Side-chain swaps in a minibinder against Nnr

The target is the YjeF C-terminal domain of the bifunctional NAD(P)H-hydrate repair enzyme Nnr from Thermanaerovibrio acidaminovorans.

Target sequence: GYEDLSHMRLPMWPGQNKSHRGMVAVLGGSGMFGGAPFLSAMGALCGGAGWVVCGVPSQWAPTYGHLVPESMVLPLPSDGRGDLTSEAWDVIASSYGDRIRCLVLGPGMGRGEGASSLVRRVLSSWDGPLVLDADGLRILADTGLPREARCSLWITPHEGEAACLLGTSSRWVVENRRDAAEALASRFGGVVLKGRNSVVMRGEALSVVCAGHPNLSVPGSGDVLAGIIGASIARMGDVEEAVCLAVILHGVAGERLASSGRADGILAREIAHQAALVLGGL

Starting minibinder: MSERERRHARRVAQVARALRSGGLDPSDLVIESADGNVLRARLRIAGTTYSVLIEVIDDEVIYIRLEEER

Co-folded model of the target and the binder:
Amino acid sequence: GYEDLSHMRLPMWPGQNKSHRGMVAVLGGSGMFGGAPFLSAMGALCGGAGWVVCGVPSQWAPTYGHLVPESMVLPLPSDGRGDLTSEAWDVIASSYGDRIRCLVLGPGMGRGEGASSLVRRVLSSWDGPLVLDADGLRILADTGLPREARCSLWITPHEGEAACLLGTSSRWVVENRRDAAEALASRFGGVVLKGRNSVVMRGEALSVVCAGHPNLSVPGSGDVLAGIIGASIARMGDVEEAVCLAVILHGVAGERLASSGRADGILAREIAHQAALVLGGL
Amino acid sequence: MSERERRHARRVAQVARALRSGGLDPSDLVIESADGNVLRARLRIAGTTYSVLIEVIDDEVIYIRLEEER
Repeated sequence: GYEDLSHMRLPMWPGQNKSHRGMVAVLGGSGMFGGAPFLSAMGALCGGAGWVVCGVPSQWAPTYGHLVPESMVLPLPSDGRGDLTSEAWDVIASSYGDRIRCLVLGPGMGRGEGASSLVRRVLSSWDGPLVLDADGLRILADTGLPREARCSLWITPHEGEAACLLGTSSRWVVENRRDAAEALASRFGGVVLKGRNSVVMRGEALSVVCAGHPNLSVPGSGDVLAGIIGASIARMGDVEEAVCLAVILHGVAGERLASSGRADGILAREIAHQAALVLGGL
Repeated sequence: MSERERRHARRVAQVARALRSGGLDPSDLVIESADGNVLRARLRIAGTTYSVLIEVIDDEVIYIRLEEER
């Protein structure tokens, strides 16, 4: 019952006072994957963010821009292919830079030259918390972390993305998850190494999140998770415990859906909605 | 075996499985206390001793935090 959830003792549970929720900005999307950043926006809203700005390529904003009407849609500079470009950072930074408590980058953005340039620009220019996922991680693997990087980075790789970032095989990552997480955290700051049981690590802090269910293996599940992480950071601060909470919410959402008969065939937006219910029972 | 003893044994097995699935190989796992849904434990991984906080939701281990003992 509710009493069991109320005894959950993560140090960063903001229990009874949620009045300062914060702004999450999501940057992503492309012609082929225009919906992905909106799944992250939904995750952020359902994870308790006070405001969500979804920055997407201007040419695709009319097509996808109202998928999540609760979010603000910011059309951003894009190239002829419909990919975001580095000038997108100038627009969102001037519009919302001082208000953004967490930036989510990568969902559906592609890996072309424009997207690659934007990721490098954000890494070197943003000085707040950054959740980097999906195509953003592949770009990071190709370009490395800039020397002048100022952001507080959280990467959210699955085993394949982790292998790419480390220059090793997926098999090695699967067989050496602790060492992989430690290496990633040492190089990039904070890591959520996704898997059967996710490993969360920043510095010497090490946690294992055991919540989850196979029904979470659906398109867009990772996009929703990235949004929930952004919201937790925006609400609770840039601490490992905020990230762990988000991973727990996502995992327990899958378990609750399964318990109610939804062991398969769920949509990513249902995960977000269920995560809101889990959060509300805390 | 009592319900409490059965639950305790299940918890030890759950924690060990979860850590191994996360790529950690624990030994000498001892649950030292339980207060509602929060368990505190001690274990070793590769010769290092850890203090462990464990959270339970719906009778399942869902979160394990490890801190190296100094």

All structures and binding outcomes here are computational predictions, and none comes from an experiment.

1. Problem: What does L66Q, in the binder's fourth strand, do? Solution: The swap is expected to enhance affinity greatly, and it enters the working design. Like leucine, glutamine pairs its backbone with target L206 and rests against that residue, but its amide adds a hydrogen bond to the L206 backbone. That may secure the strand pairing, though contacts also change elsewhere: binder I45 reaches target R178, while binder Y63 loses its hydrogen bond to target S207.

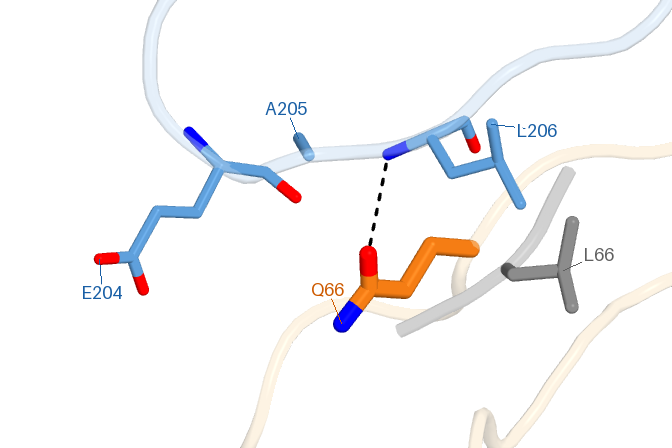
L66Q beside target E204, A205 and L206, with the old side chain gray, the new one orange and target residues blue. Dashes in these pictures mark polar contacts in a single prediction; some don't hold up in repeat predictions, and the text doesn't count them.

2. Problem: How does the binder fare with V38Q in strand 2, A46N in a loop and R65L in strand 4? Solution: Together they are expected to reduce affinity sharply, so the working design stands. Beforehand, binder V38 lies against target R9, the A46 backbone hydrogen-bonds to target R178, and R65 grazes target L206 and S207. The variant cannot be placed reliably on the target, so no new contacts explain the loss.

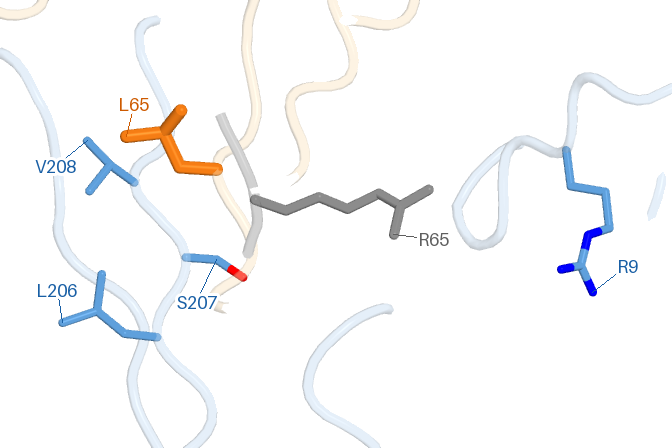
R65L, shown with target R9, L206, S207 and V208.

3. Problem: What about E55K in strand 3, with V61L and I64Y in strand 4? Solution: A large reduction in affinity is expected, and the swaps are dropped. In the working design, binder E55 touches target M8 and R9 and hydrogen-bonds to the R9 backbone, while binder V61 and I64 meet target C210. Lysine might be repelled by R9, or the larger side chains might crowd C210, but the variant has no dependable bound structure to check.

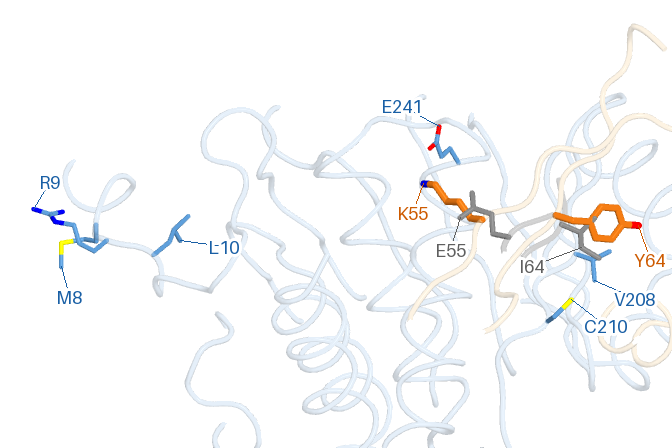
I64Y and E55K, with target M8, R9, V208 and C210 among the residues drawn.

4. Problem: What follows from G22V in helix 1, V56T in strand 3 and Y63F in strand 4? Solution: Predicted affinity is essentially unchanged, as is the working design. Binder G22 offers only a backbone hydrogen bond to target R177, whereas valine nestles among target R177, R178, V199 and V208. Binder F63 keeps tyrosine's contacts with target V209, C244 and I248, and position 56 has no lasting contact either way. Losses elsewhere, including binder A18's hydrogen bond to target N197, may offset the added packing.

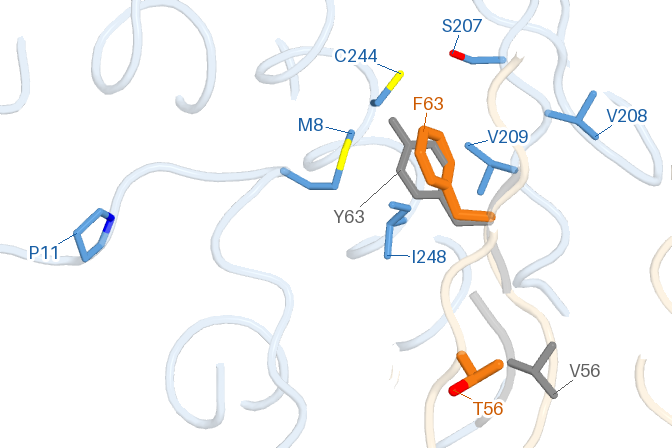
Y63F and V56T, with target residues including S207, V209, C244 and I248.

5. Problem: What happens with E55D and I57G, both in strand 3? Solution: This pair is expected to reduce affinity and is set aside. The shorter binder D55 touches target L5, giving up glutamate's contacts with target M8 and R9. Glycine removes the side chain that lay against target L5 and M8, and only brushes target G1. Lost packing is a plausible cause, and glycine may also loosen the strand.

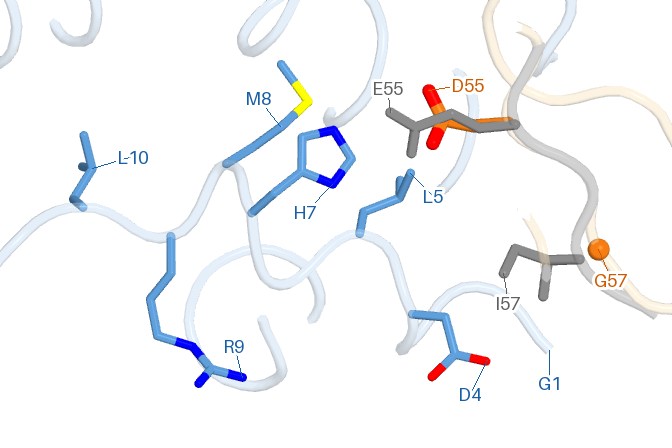
E55D and I57G near target G1, L5, M8 and R9.

6. Problem: Does E60R, a charge reversal in strand 4, make a difference? Solution: Affinity is expected to stay about level, and the working design keeps E60. That glutamate sits near the like charge of target E255, with which arginine forms a salt bridge. The pairing looks attractive, but water may screen these charges enough that neither arrangement matters much.

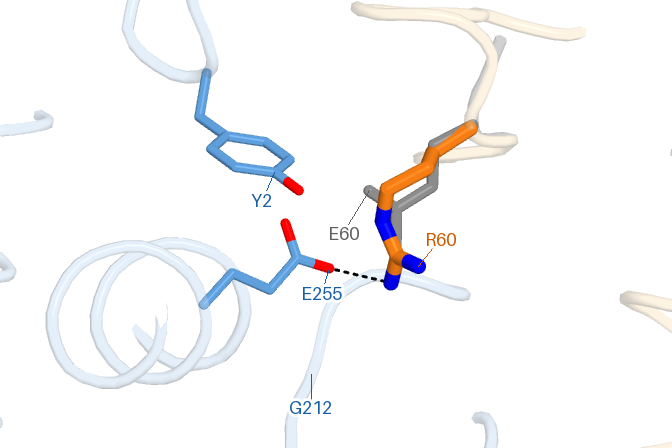
E60R with target Y2, G212 and E255.

7. Problem: How do G22V in helix 1 and E55I in strand 3 work together? Solution: They are expected to enhance affinity, and both join the working design. Binder V22 again fits among target R177, R178, V199 and V208, pairing its backbone with R178. Binder I55 leaves target M8 and R9 for the nonpolar L10, P11 and M12. The whole binder shifts, bringing its R4 to target Y2 and its R7 into a salt bridge with target E3. Since G22V brings no net gain in variant 4, the benefit may depend on I55 or on the combination.

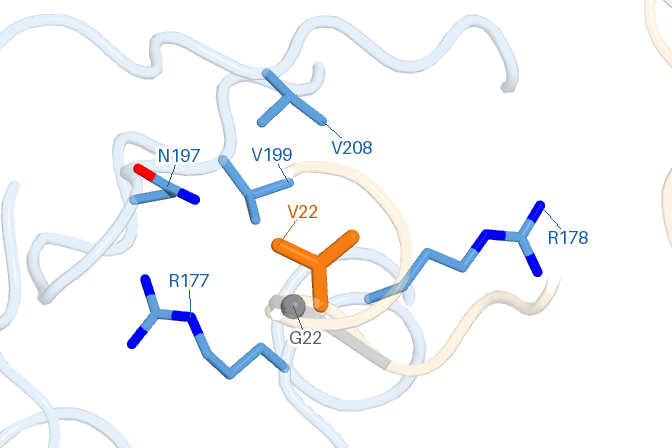
G22V among target R177, R178, N197, V199 and V208, with the old binder overlaid on the new pose.

8. Problem: What is the effect of V22E in helix 1, L24D in the next loop and R65N in strand 4? Solution: The variant is expected to reduce affinity substantially and goes no further. Binder E22 keeps much of valine's packing and adds a salt bridge to target R177. Replacing glancing contacts, binder D24 bridges to target R178 and binder N65 hydrogen-bonds to target S207. The binder also shifts, losing contacts with target Y2 and E3. The new ion pairs may not repay the cost of stripping water from the charges.

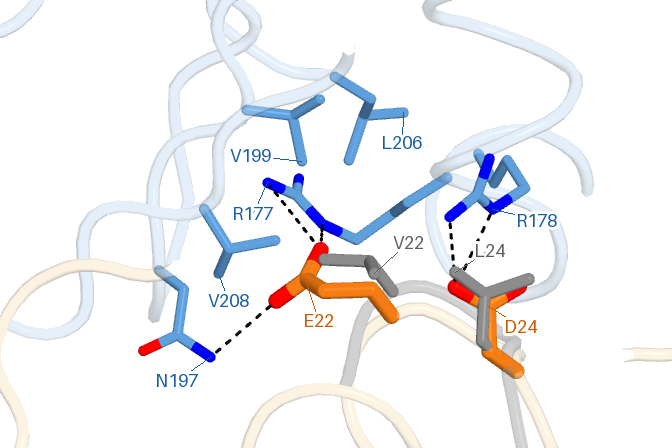
V22E and L24D near target R177, R178, N197, V199 and V208.

9. Problem: Where do R4K in helix 1 and the loop swaps G36Y and D59L lead? Solution: Reduced affinity is expected, so none is kept. Binder K4 lacks arginine's contact with target Y2, and binder L59 only skims target L5, where aspartate sat snugly. Binder Y36 leans on target R9 but forfeits glycine's backbone pairing with target D4. The loop may need glycine's flexibility, although that swap is not tested alone.

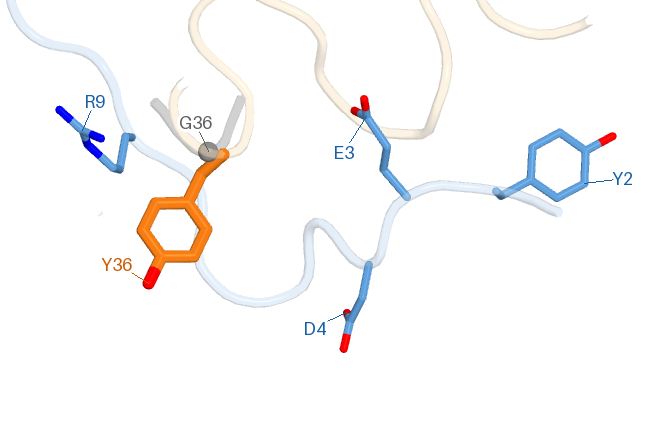
G36Y with target Y2, E3, D4 and R9.

10. Problem: What if helix 1 takes R4F and R7E? Solution: The swaps are expected to reduce affinity, and both arginines stay. In the working design they touch target Y2, and binder R7 forms a salt bridge with target E3; neither replacement holds a contact. Binder R11 and L39 also lose target E3, and binder G36 loses target D4. A glutamate facing this acidic stretch may push it away.

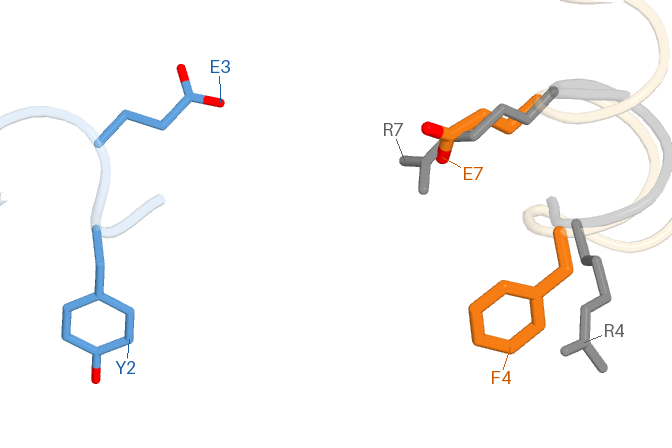
R7E and R4F beside target Y2 and E3.

11. Problem: How does the binder respond to V56A in strand 3? Solution: No appreciable change in affinity is expected, and the working design retains valine. Alanine gives up the contact with target L5, while binder L24 gains one with target R178. Binder R4 leaves target Y2, and binder R7 and R11 lose their salt bridges to target E3, which suggests that these contacts contribute little on their own.

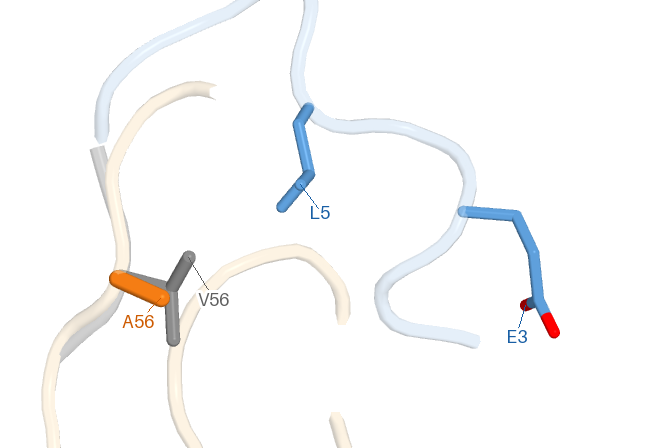
V56A with target E3 and L5.

12. Problem: What comes of D35Y in strand 1, N37D in the following loop and L39F in strand 2? Solution: The set is expected to reduce affinity and is left behind. Binder D35 and N37 hold target R9 through a salt bridge and hydrogen bonds. After the swaps, Y35 merely grazes target H7, D37 sits against the like charge of target D4, and F39 loses leucine's contact with target E3. The binder shifts, and a new salt bridge from its R65 to target E240 apparently cannot compensate.

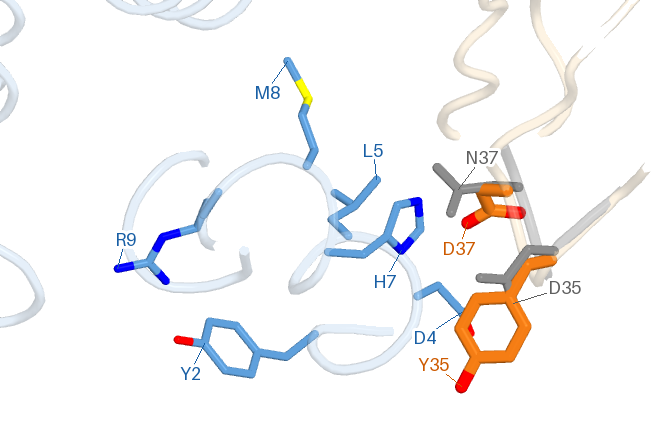
N37D and D35Y near target D4, H7, M8 and R9.

13. Problem: Does I57L in strand 3 change the picture? Solution: Affinity is expected to hold roughly steady, so the working design keeps isoleucine. Leucine preserves the contact with target M8 and also reaches target R9 and V252, while the binder's helix loses contacts with target Y2 and E3. Either hydrophobic shape seems acceptable here.

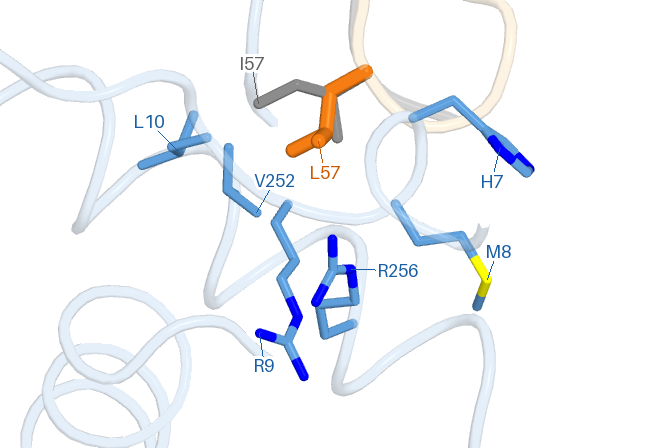
I57L with target residues including M8, R9 and V252.

14. Problem: What results from R11Y in helix 1, I57L in strand 3 and Q66L in strand 4? Solution: Enhanced affinity is expected, and all three enter the working design. Binder Y11 trades a salt bridge with target E3 for a light touch on target L5. Binder L57 extends beyond target M8 to S6, H7 and V252, while binder L66 keeps its backbone pairing with target L206 but loses glutamine's extra hydrogen bond. Binder L53 now meets target P11, and binder D58 pairs its backbone with target L5. A closer fit along strand 3 may explain the gain, but no single swap earns the credit: I57L alone is neutral, and Q66L undoes a previously favorable swap.

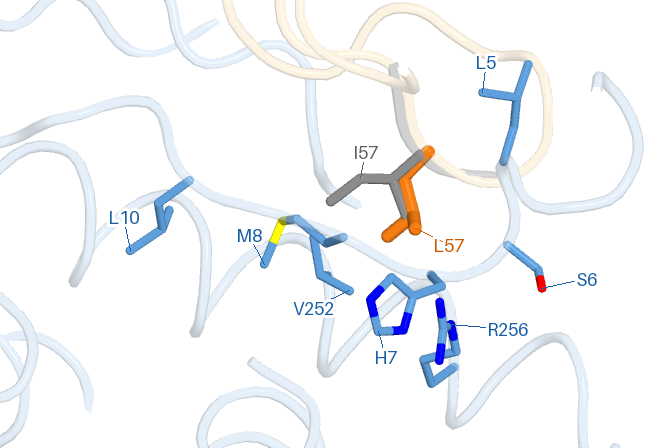
I57L near target L5, S6, H7, M8 and V252.

Variant 14 is the best overall, with predicted affinity far above that of the start. It differs from the starting design by R11Y, G22V, E55I and I57L.

Final minibinder: MSERERRHARYVAQVARALRSVGLDPSDLVIESADGNVLRARLRIAGTTYSVLIIVLDDEVIYIRLEEER

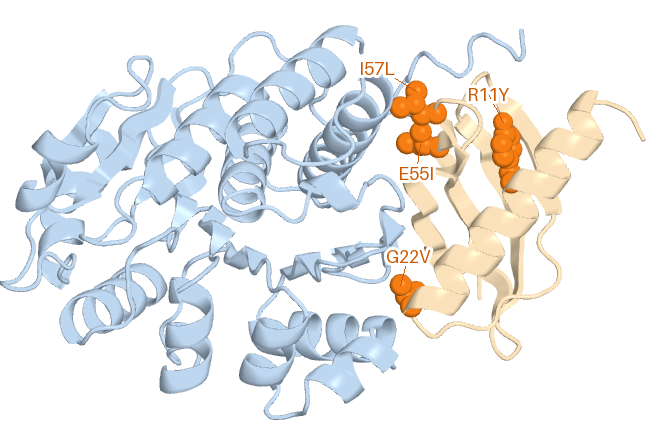
The final complex, with the target pale blue, the binder pale orange and side chains that differ from the start as orange spheres.

The predictions favor a binder whose fourth strand pairs with the target's backbone, with binder positions 62, 64 and 66 running along target A211, C210, V208 and L206. An aromatic ring at binder 63 covers target V209, C244 and I248. At binder 66, glutamine wins the only isolated comparison, yet the best design has leucine, so the choice may depend on context.

Around that strand, the favored side chains are mostly hydrophobic: valine at binder 22 against target R177, V199 and V208, isoleucine at 55 against target P11 and W13, and leucine or isoleucine at 57 against target M8. Target R9 appears best served by the polar binder residues D35 and N37, with glycine between them.

The changes to avoid, all seen only in combinations, include acids at binder 7, 22, 24 and 37, lysine or aspartate at 55, glycine at 57, tyrosine at 35, 36 or 64, and replacing R65. An added salt bridge alone is no sign of higher predicted affinity for this target.